The target was the protease subunit of the ATP-dependent protease ClpP from Weeksellaceae.

Target sequence: MTTHEINIYGDIVPFKWYDDGTEFDIESLNSALNSINPESGDEVMVNIHTLGGCTTTAFAIYNKLLNYKTRNGVSLSTRADGYCASSGVIILLAGDKRIGNQYAEPFIHNAWCYTVGNREEHKKTADLLDRVDSQIASLYAERTNISREEALQLMAQDSFVSADEALKYGFYTEFENVYAPENSIVMNSIRSRNAEQRTKKRHYMNKTEKEKKDFFKRVENFLFGEGPKNKILYTAENNELDFFELGEDDTPKIGDKARFDGKPAGESNGGEYLMQNGDTFRFSGEELTEIVEKTDETIEELENIKAENAANVRKIQELKKEIENLKAENLSVSNRLNEATELVKTYQNFAKPIDEDKPRETKKEEGRSEIRGAFLNLKK

Starting minibinder sequence: GRRVIGSVRRDGVRFVMYENTDRETLDLVVYDAETGEKLLEAVADTRRSLEQALDYVAEFIASR

Here is the predicted structure of the unmutated complex.
């Protein structure tokens, strides 16, 4: 039986927002789990140091750890290495053995959100937050010694749970004996960096349009899951019009929105697109404002464009083949250069005296980073 | 003013994410896809508030 350790350190996020070294997401968990190869009967120890974060992501981590446990036949333990707060407690509860110490006090609180709205909208917010709190409280009741109602009362106190109380309530199943002052200094330093980055205001004004769109796509996937592809229609030139609000089965109508090459469709090509069926779509901003039915003239124009596109495809294929031939020739020339270089080095080294003052490199070839599989900077 | 970063129509709603230059926030707004009625709005200005806003919107979508 071997213990395999993984670390869940930092803020719990559904994907890395800023990539500043203080974030832990699902991809981080996948990487950590892929870095170990336990056998059936082994233990996986999850070390936790987090101020919390996204509750939805914490539940996803919880479920993924339980599935991993079952699929691999391992025991699952969690350890509060330092600060285990908020949604981090959800992850702690994935362990059947949950190890605390007197310096690791969980912080438990109700869900919260900034909202803007009138009284009725704020009432809806309160109801939704109650549902989130109830989900968390139900998990606490399932995995600990307290009832759901006791869990809700504890969450409403918005306070640290002492290590002794965490053990009594069943958040921890046992304590470990650690000498904590040096460990606390390091963990407090990590906690302070995480707290700073977590509360730092972030401006999106400095990001490119592509970066903003990529960010939105990640938010969309988080909220709705990976969805069906957007409705994509093709112009006569075989370029994409992306009706990003429509599904594959929808037909575009006046008022529907589209983008061309990542920009509002009205900002390219004068807002006009000859479509492959001969119709012409006209846009203002992102909005489809007119569909002009095909005519004999637009059908003829479409056929001319198709012929030109076919010619261009053939030209591209020819150029790609030429590129591959040039790459092969370059490699051949490079190999011949290397052979010539080695021959010259051999000739230059023929009568060199043995230099007793230079250490032989055999001693330096042992025990270096080469274990990491680094082929030198010559990785082509 | 606020500007649209992205929008999507899924699961009977239109979700729009705005960059609000006046408040220096991201505004996450859910509209009814058929009527255009605003159903909720969450506001985020830090990573912490964004995490909470996303949990809030996700719970709303899941509870429909």

Binding was never measured; all structures and outcomes here are computed predictions.

The first candidate's substitutions, R47Y and Q52N, were predicted to reduce affinity for the target. In the binder's helix, Arg47 had formed salt bridges with target Asp11, Asp20 and Glu23. Tyrosine lay against target Asp11, Val13 and Tyr18 but offered no complementary charge, while Asn52 added a hydrogen bond to the backbone of target Trp112. The lost charge pairing may have outweighed that gain. The starting sequence remained the working design.

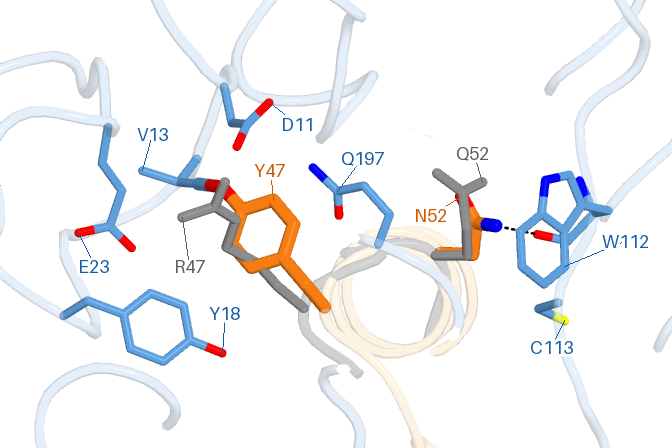
R47Y and Q52N near target Asp11, Tyr18, Glu23 and Trp112, with old side chains gray, new ones orange and target residues blue. These views use one predicted model apiece and draw its polar contacts as dashes; the discussion ignores those that don't recur across predictions.

The A42L form performed worse than the working design in the prediction. On the binder's fourth strand, Ala42 had only grazed target Cys113 and Tyr114. Leucine reached target Thr115, but binder Tyr56 lost its contact with that residue and its hydrogen bond to target Thr125, suggesting that the added bulk displaced a neighbor.

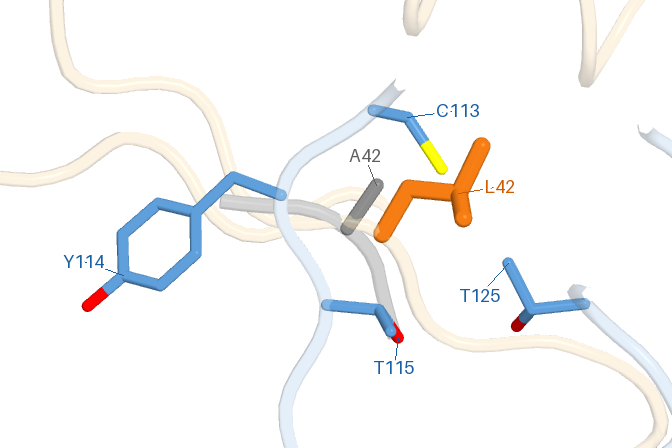
A42L beside target Cys113, Tyr114, Thr115 and Thr125.

The E51I/S63A variant was predicted to perform better and became the working design. In the binder's helix, Glu51 had paired with target Arg198 but also sat near the negative charge of target Asp11. Isoleucine removed that repulsion and nestled against target Val13, Gly53 and Cys54, while Ala63 gave up serine's hydrogen bond to target Arg131. Nonpolar packing at position 51 is a plausible explanation, although neither substitution was tried alone.

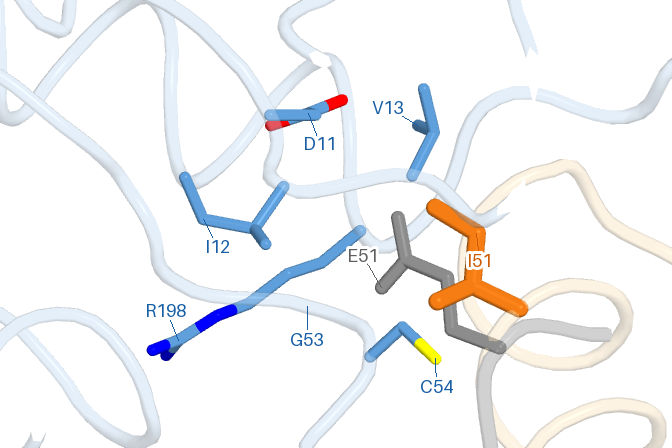
E51I among target Asp11, Val13, Gly53, Cys54 and Arg198.

R48K in the binder's helix weakened predicted binding and was dropped. Lysine still touched target Trp112 and still faced the like charge of target Arg198, but exchanged packing against that arginine for a backbone hydrogen bond. Binder Glu41 also lost its backbone bond to target Val116. Positive charge alone apparently did not reproduce arginine's fit.

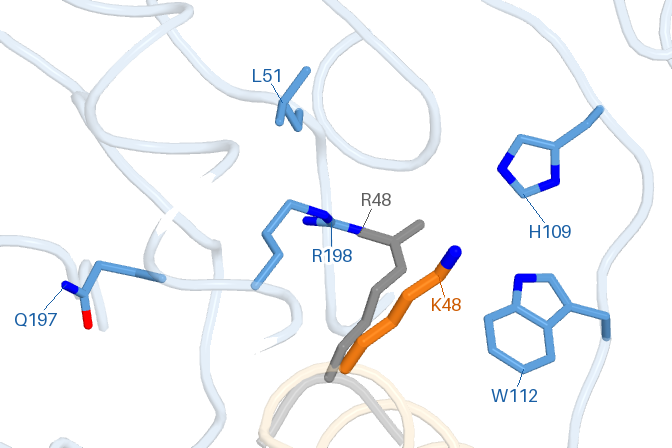
R48K beside target Trp112, Gln197 and Arg198.

Together, the helix substitutions R47S, D55N and F60G sharply reduced predicted affinity. Binder Asp55 had hydrogen-bonded to the backbones and side chains of target Thr55 and Thr56, whereas asparagine hardly engaged them. Ser47 lost the salt bridge to target Asp20, and Gly60 removed the ring resting on target Leu128. Glycine also tends to destabilize helices, so any of these changes could have contributed.

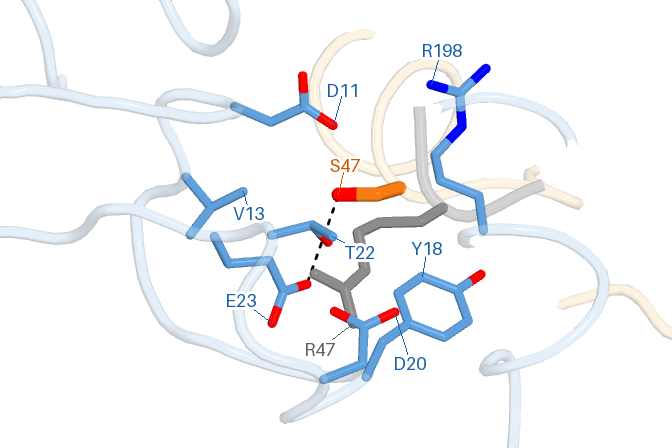
R47S near target Tyr18, Asp20, Thr22 and Glu23.

The R3T/E59A form was computed to perform on a par with the working design and was not adopted. On the binder's first strand, Thr3 shed both a salt bridge to target Glu209 and a repulsion from target Lys212, which may have offset each other. In the helix, Ala59 kept contact with target Leu128 but let go of Thr56 and Val132.

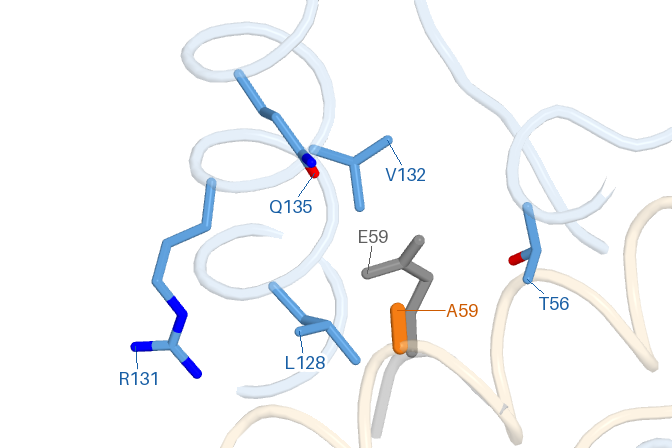
E59A with target Thr56, Leu128 and Val132.

The L39A/D45I/Q52R variant performed far worse in the prediction. It could not be placed reliably on the target, so its contacts offered no explanation. Previously, binder Leu39 on the fourth strand and Asp45 in the following loop had made little or no contact, while Gln52 had bonded to the backbone of target Gly53 and leaned on Trp112. A longer, charged arginine may have fitted poorly there.

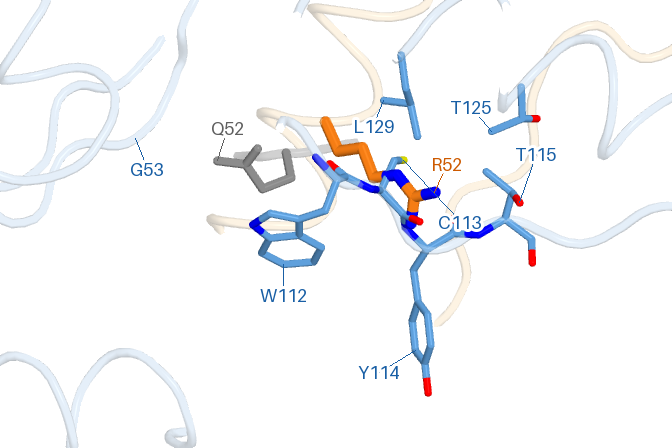
Q52R, laid onto the earlier design's pose, near target Gly53, Trp112 and Cys113.

I61M in the binder's helix left predicted binding about as it was, and isoleucine stayed. Ile61 had touched target Leu223 and Phe224, and methionine kept only the latter. Either hydrophobic side chain seemed adequate for this nonpolar patch.

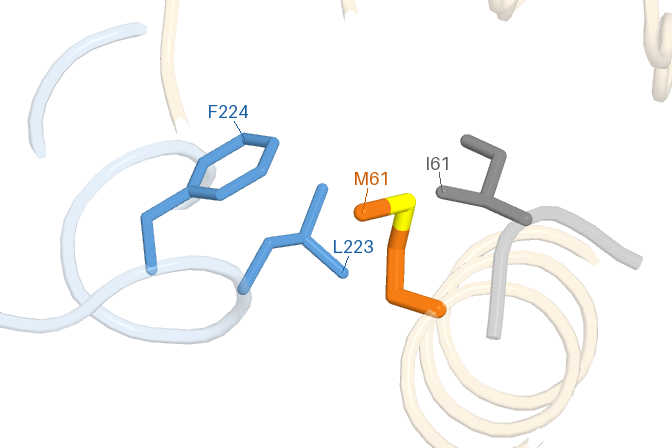
I61M beside target Leu223 and Phe224.

The R9Y, T25Y and L54M substitutions greatly reduced modelled affinity. On the binder's strands, Tyr9 picked up contact with target Arg259, and Tyr25 made a backbone hydrogen bond with target Tyr204. In the helix, Met54 met the same target residues as leucine: Pro14, Phe15, Val219 and Phe222. Binder Val8 and Tyr56 lost some packing, but the contacts did not clearly account for so large a decline.

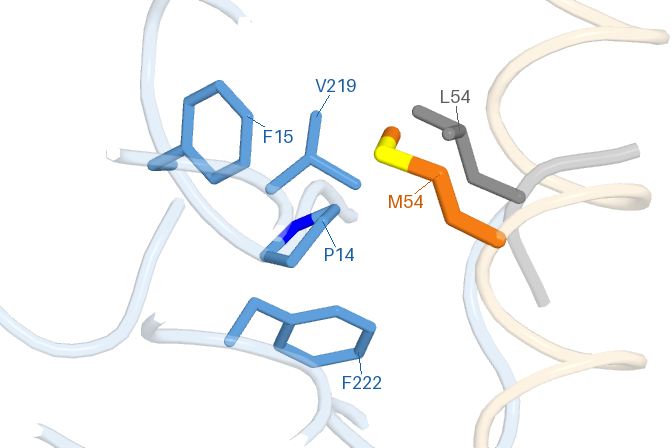
L54M among target Pro14, Phe15, Val219 and Phe222.

The V43A/R47Y/Q52N form was predicted to perform worse than the working design. On the binder's fourth strand, Ala43 preserved the backbone hydrogen bond to target Tyr114 but lost valine's packing against Tyr114 and Val116. Tyr47 hydrogen-bonded to target Glu23 and forfeited the Asp20 salt bridge, while at position 52 the hydrogen bond moved from the backbone of target Gly53 to that of Trp112. R47Y and Q52N had again fared poorly together, leaving their separate effects unknown.

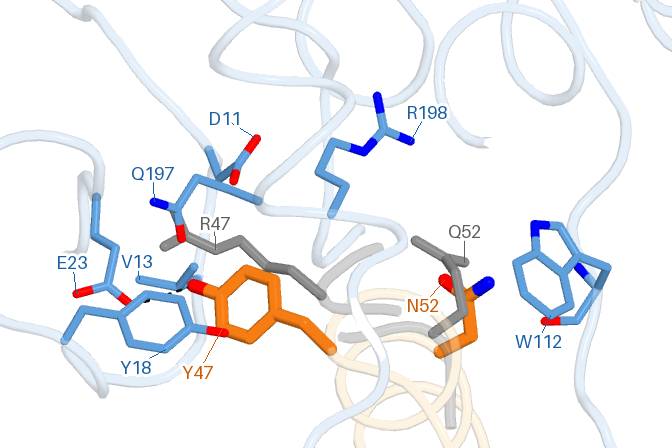
R47Y and Q52N with target Tyr18, Glu23, Trp112 and Arg198.

The Y56L variant performed better in the prediction and became the working design. In the binder's helix, leucine gave up tyrosine's hydrogen bond to target Thr125 and its contact with Thr115. It still packed against target Cys113, Thr125 and Leu128, and newly reached Leu129. A compact aliphatic side chain probably suited this largely nonpolar pocket better than a hydroxyl-bearing ring.

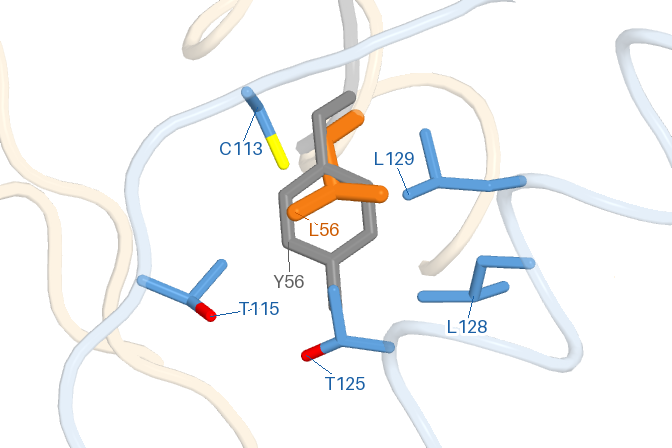
Y56L among target Cys113, Thr115, Thr125, Leu128 and Leu129.

V13M, M17V and R23M in the binder left predicted binding essentially unchanged and were not kept. On the second strand, Met13 only brushed target Phe224, where valine had packed, and Val17 retained target Phe216 but lost Phe215 and Val219. Binder loop position 23 had little contact before and no steady contact after. This hydrophobic face appeared to tolerate some loosening.

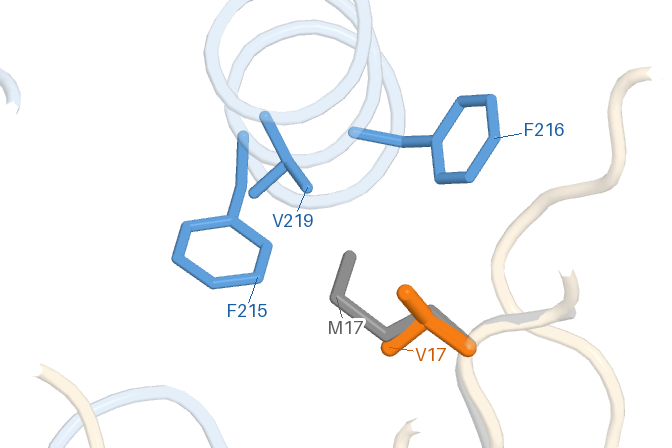
M17V facing target Phe215, Phe216 and Val219.

The D11E, V43L and E59I substitutions enhanced predicted affinity and were all carried forward. Binder Leu43 kept the backbone bond to target Tyr114 and extended its packing from Val116 to Tyr114 and Thr115. Glu11, in a binder loop, and Ile59, in the helix, retained their predecessors' contacts with target Phe224 and Val132, respectively. Fuller packing at position 43 may have helped, although no candidate isolated it.

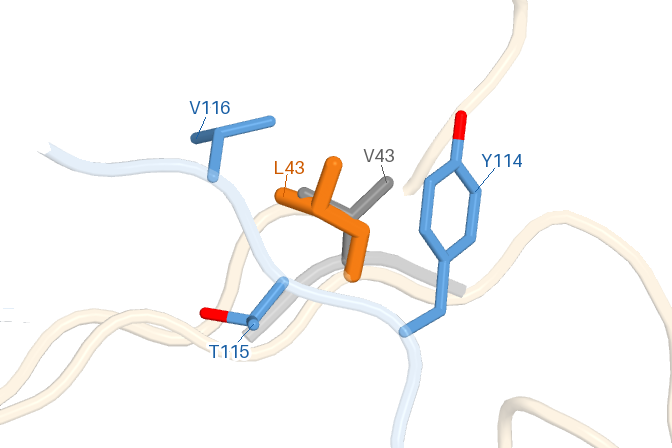
V43L alongside target Tyr114, Thr115 and Val116.

The L54A/D55R form was predicted to perform far worse than the working design. In the binder's helix, Ala54 still touched target Phe15 but no longer reached Pro14 or Val219. Arg55 bonded to the backbone of target Trp112 and abandoned aspartate's hydrogen bonds to Thr55 and Thr56. Both the thinner packing and the loss of a carboxylate, a good hydrogen-bond acceptor, could have been costly.

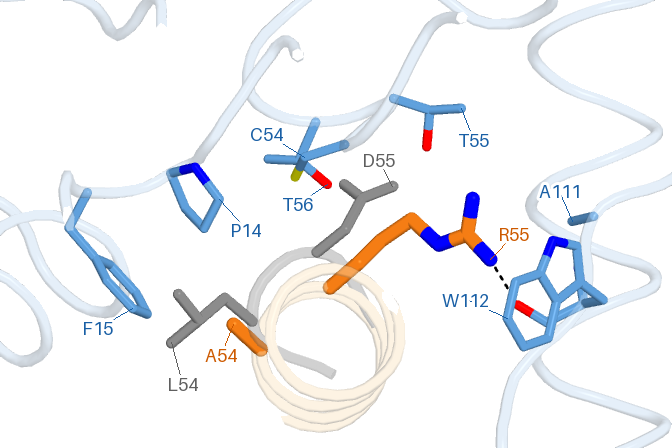
L54A and D55R near target Pro14, Phe15, Thr55, Thr56 and Trp112.

R10N on the binder's first strand left modelled binding much the same and was not adopted. Asparagine stayed against target Phe224 but lost arginine's salt bridge to Glu220 and its hydrogen bonds to the backbone of Phe224 and Gly225. Those polar contacts apparently added little net benefit.

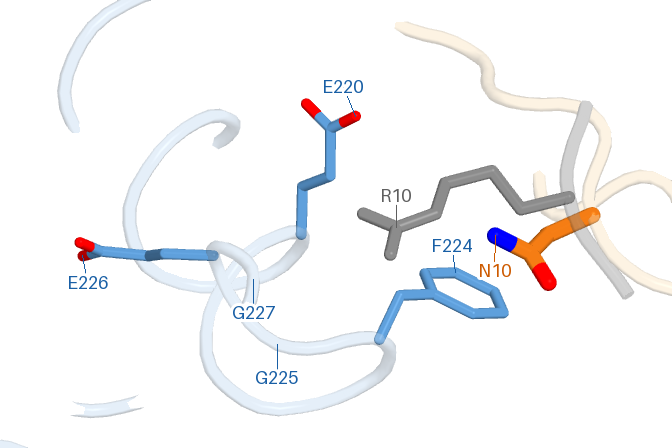
R10N near target Glu220, Phe224 and Gly225.

The best design carried D11E, V43L, E51I, Y56L, E59I and S63A. It was predicted to perform far better than the start, with a confidently modelled interface.

Final sequence: GRRVIGSVRREGVRFVMYENTDRETLDLVVYDAETGEKLLEALADTRRSLIQALDLVAIFIAAR

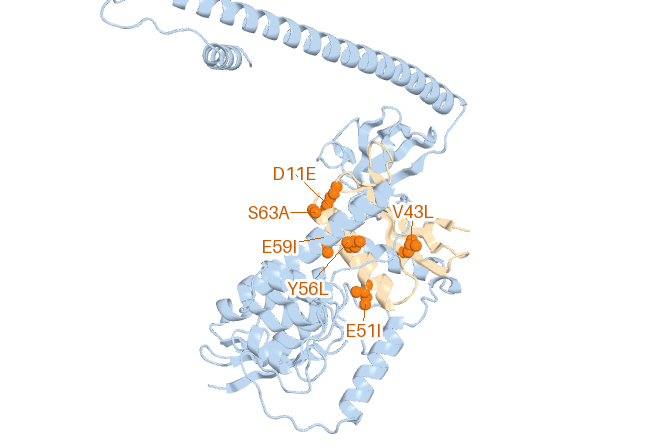
The final complex, with the target pale blue, the binder pale orange and side chains that differ from the start as orange spheres.

Overall, the predictions favored a binder helix with aliphatic side chains at key positions: Ile51 against target Val13 and Cys54, Leu54 against target Pro14, Phe15 and Val219, and Leu56 against target Cys113, Leu128 and Leu129. Only Y56L was shown to help on its own. The favored polar residues were Asp55 bonding to target Thr55 and Thr56, Arg47 facing the acidic patch around target Asp20, and Arg48 and Gln52 against target Trp112. On the binder's strands, the best design paired Leu43 with target Tyr114 and spread Val8, Phe15 and Met17 over the hydrophobic surface from target Phe215 to Phe224.

Binder positions 3, 10, 13, 17, 23, 59 and 61 tolerated the substitutions tried. The predictions disfavored leucine at 42 and lysine at 48, along with combinations that shrank position 43 or replaced Arg47, Gln52, Leu54, Asp55 or Phe60.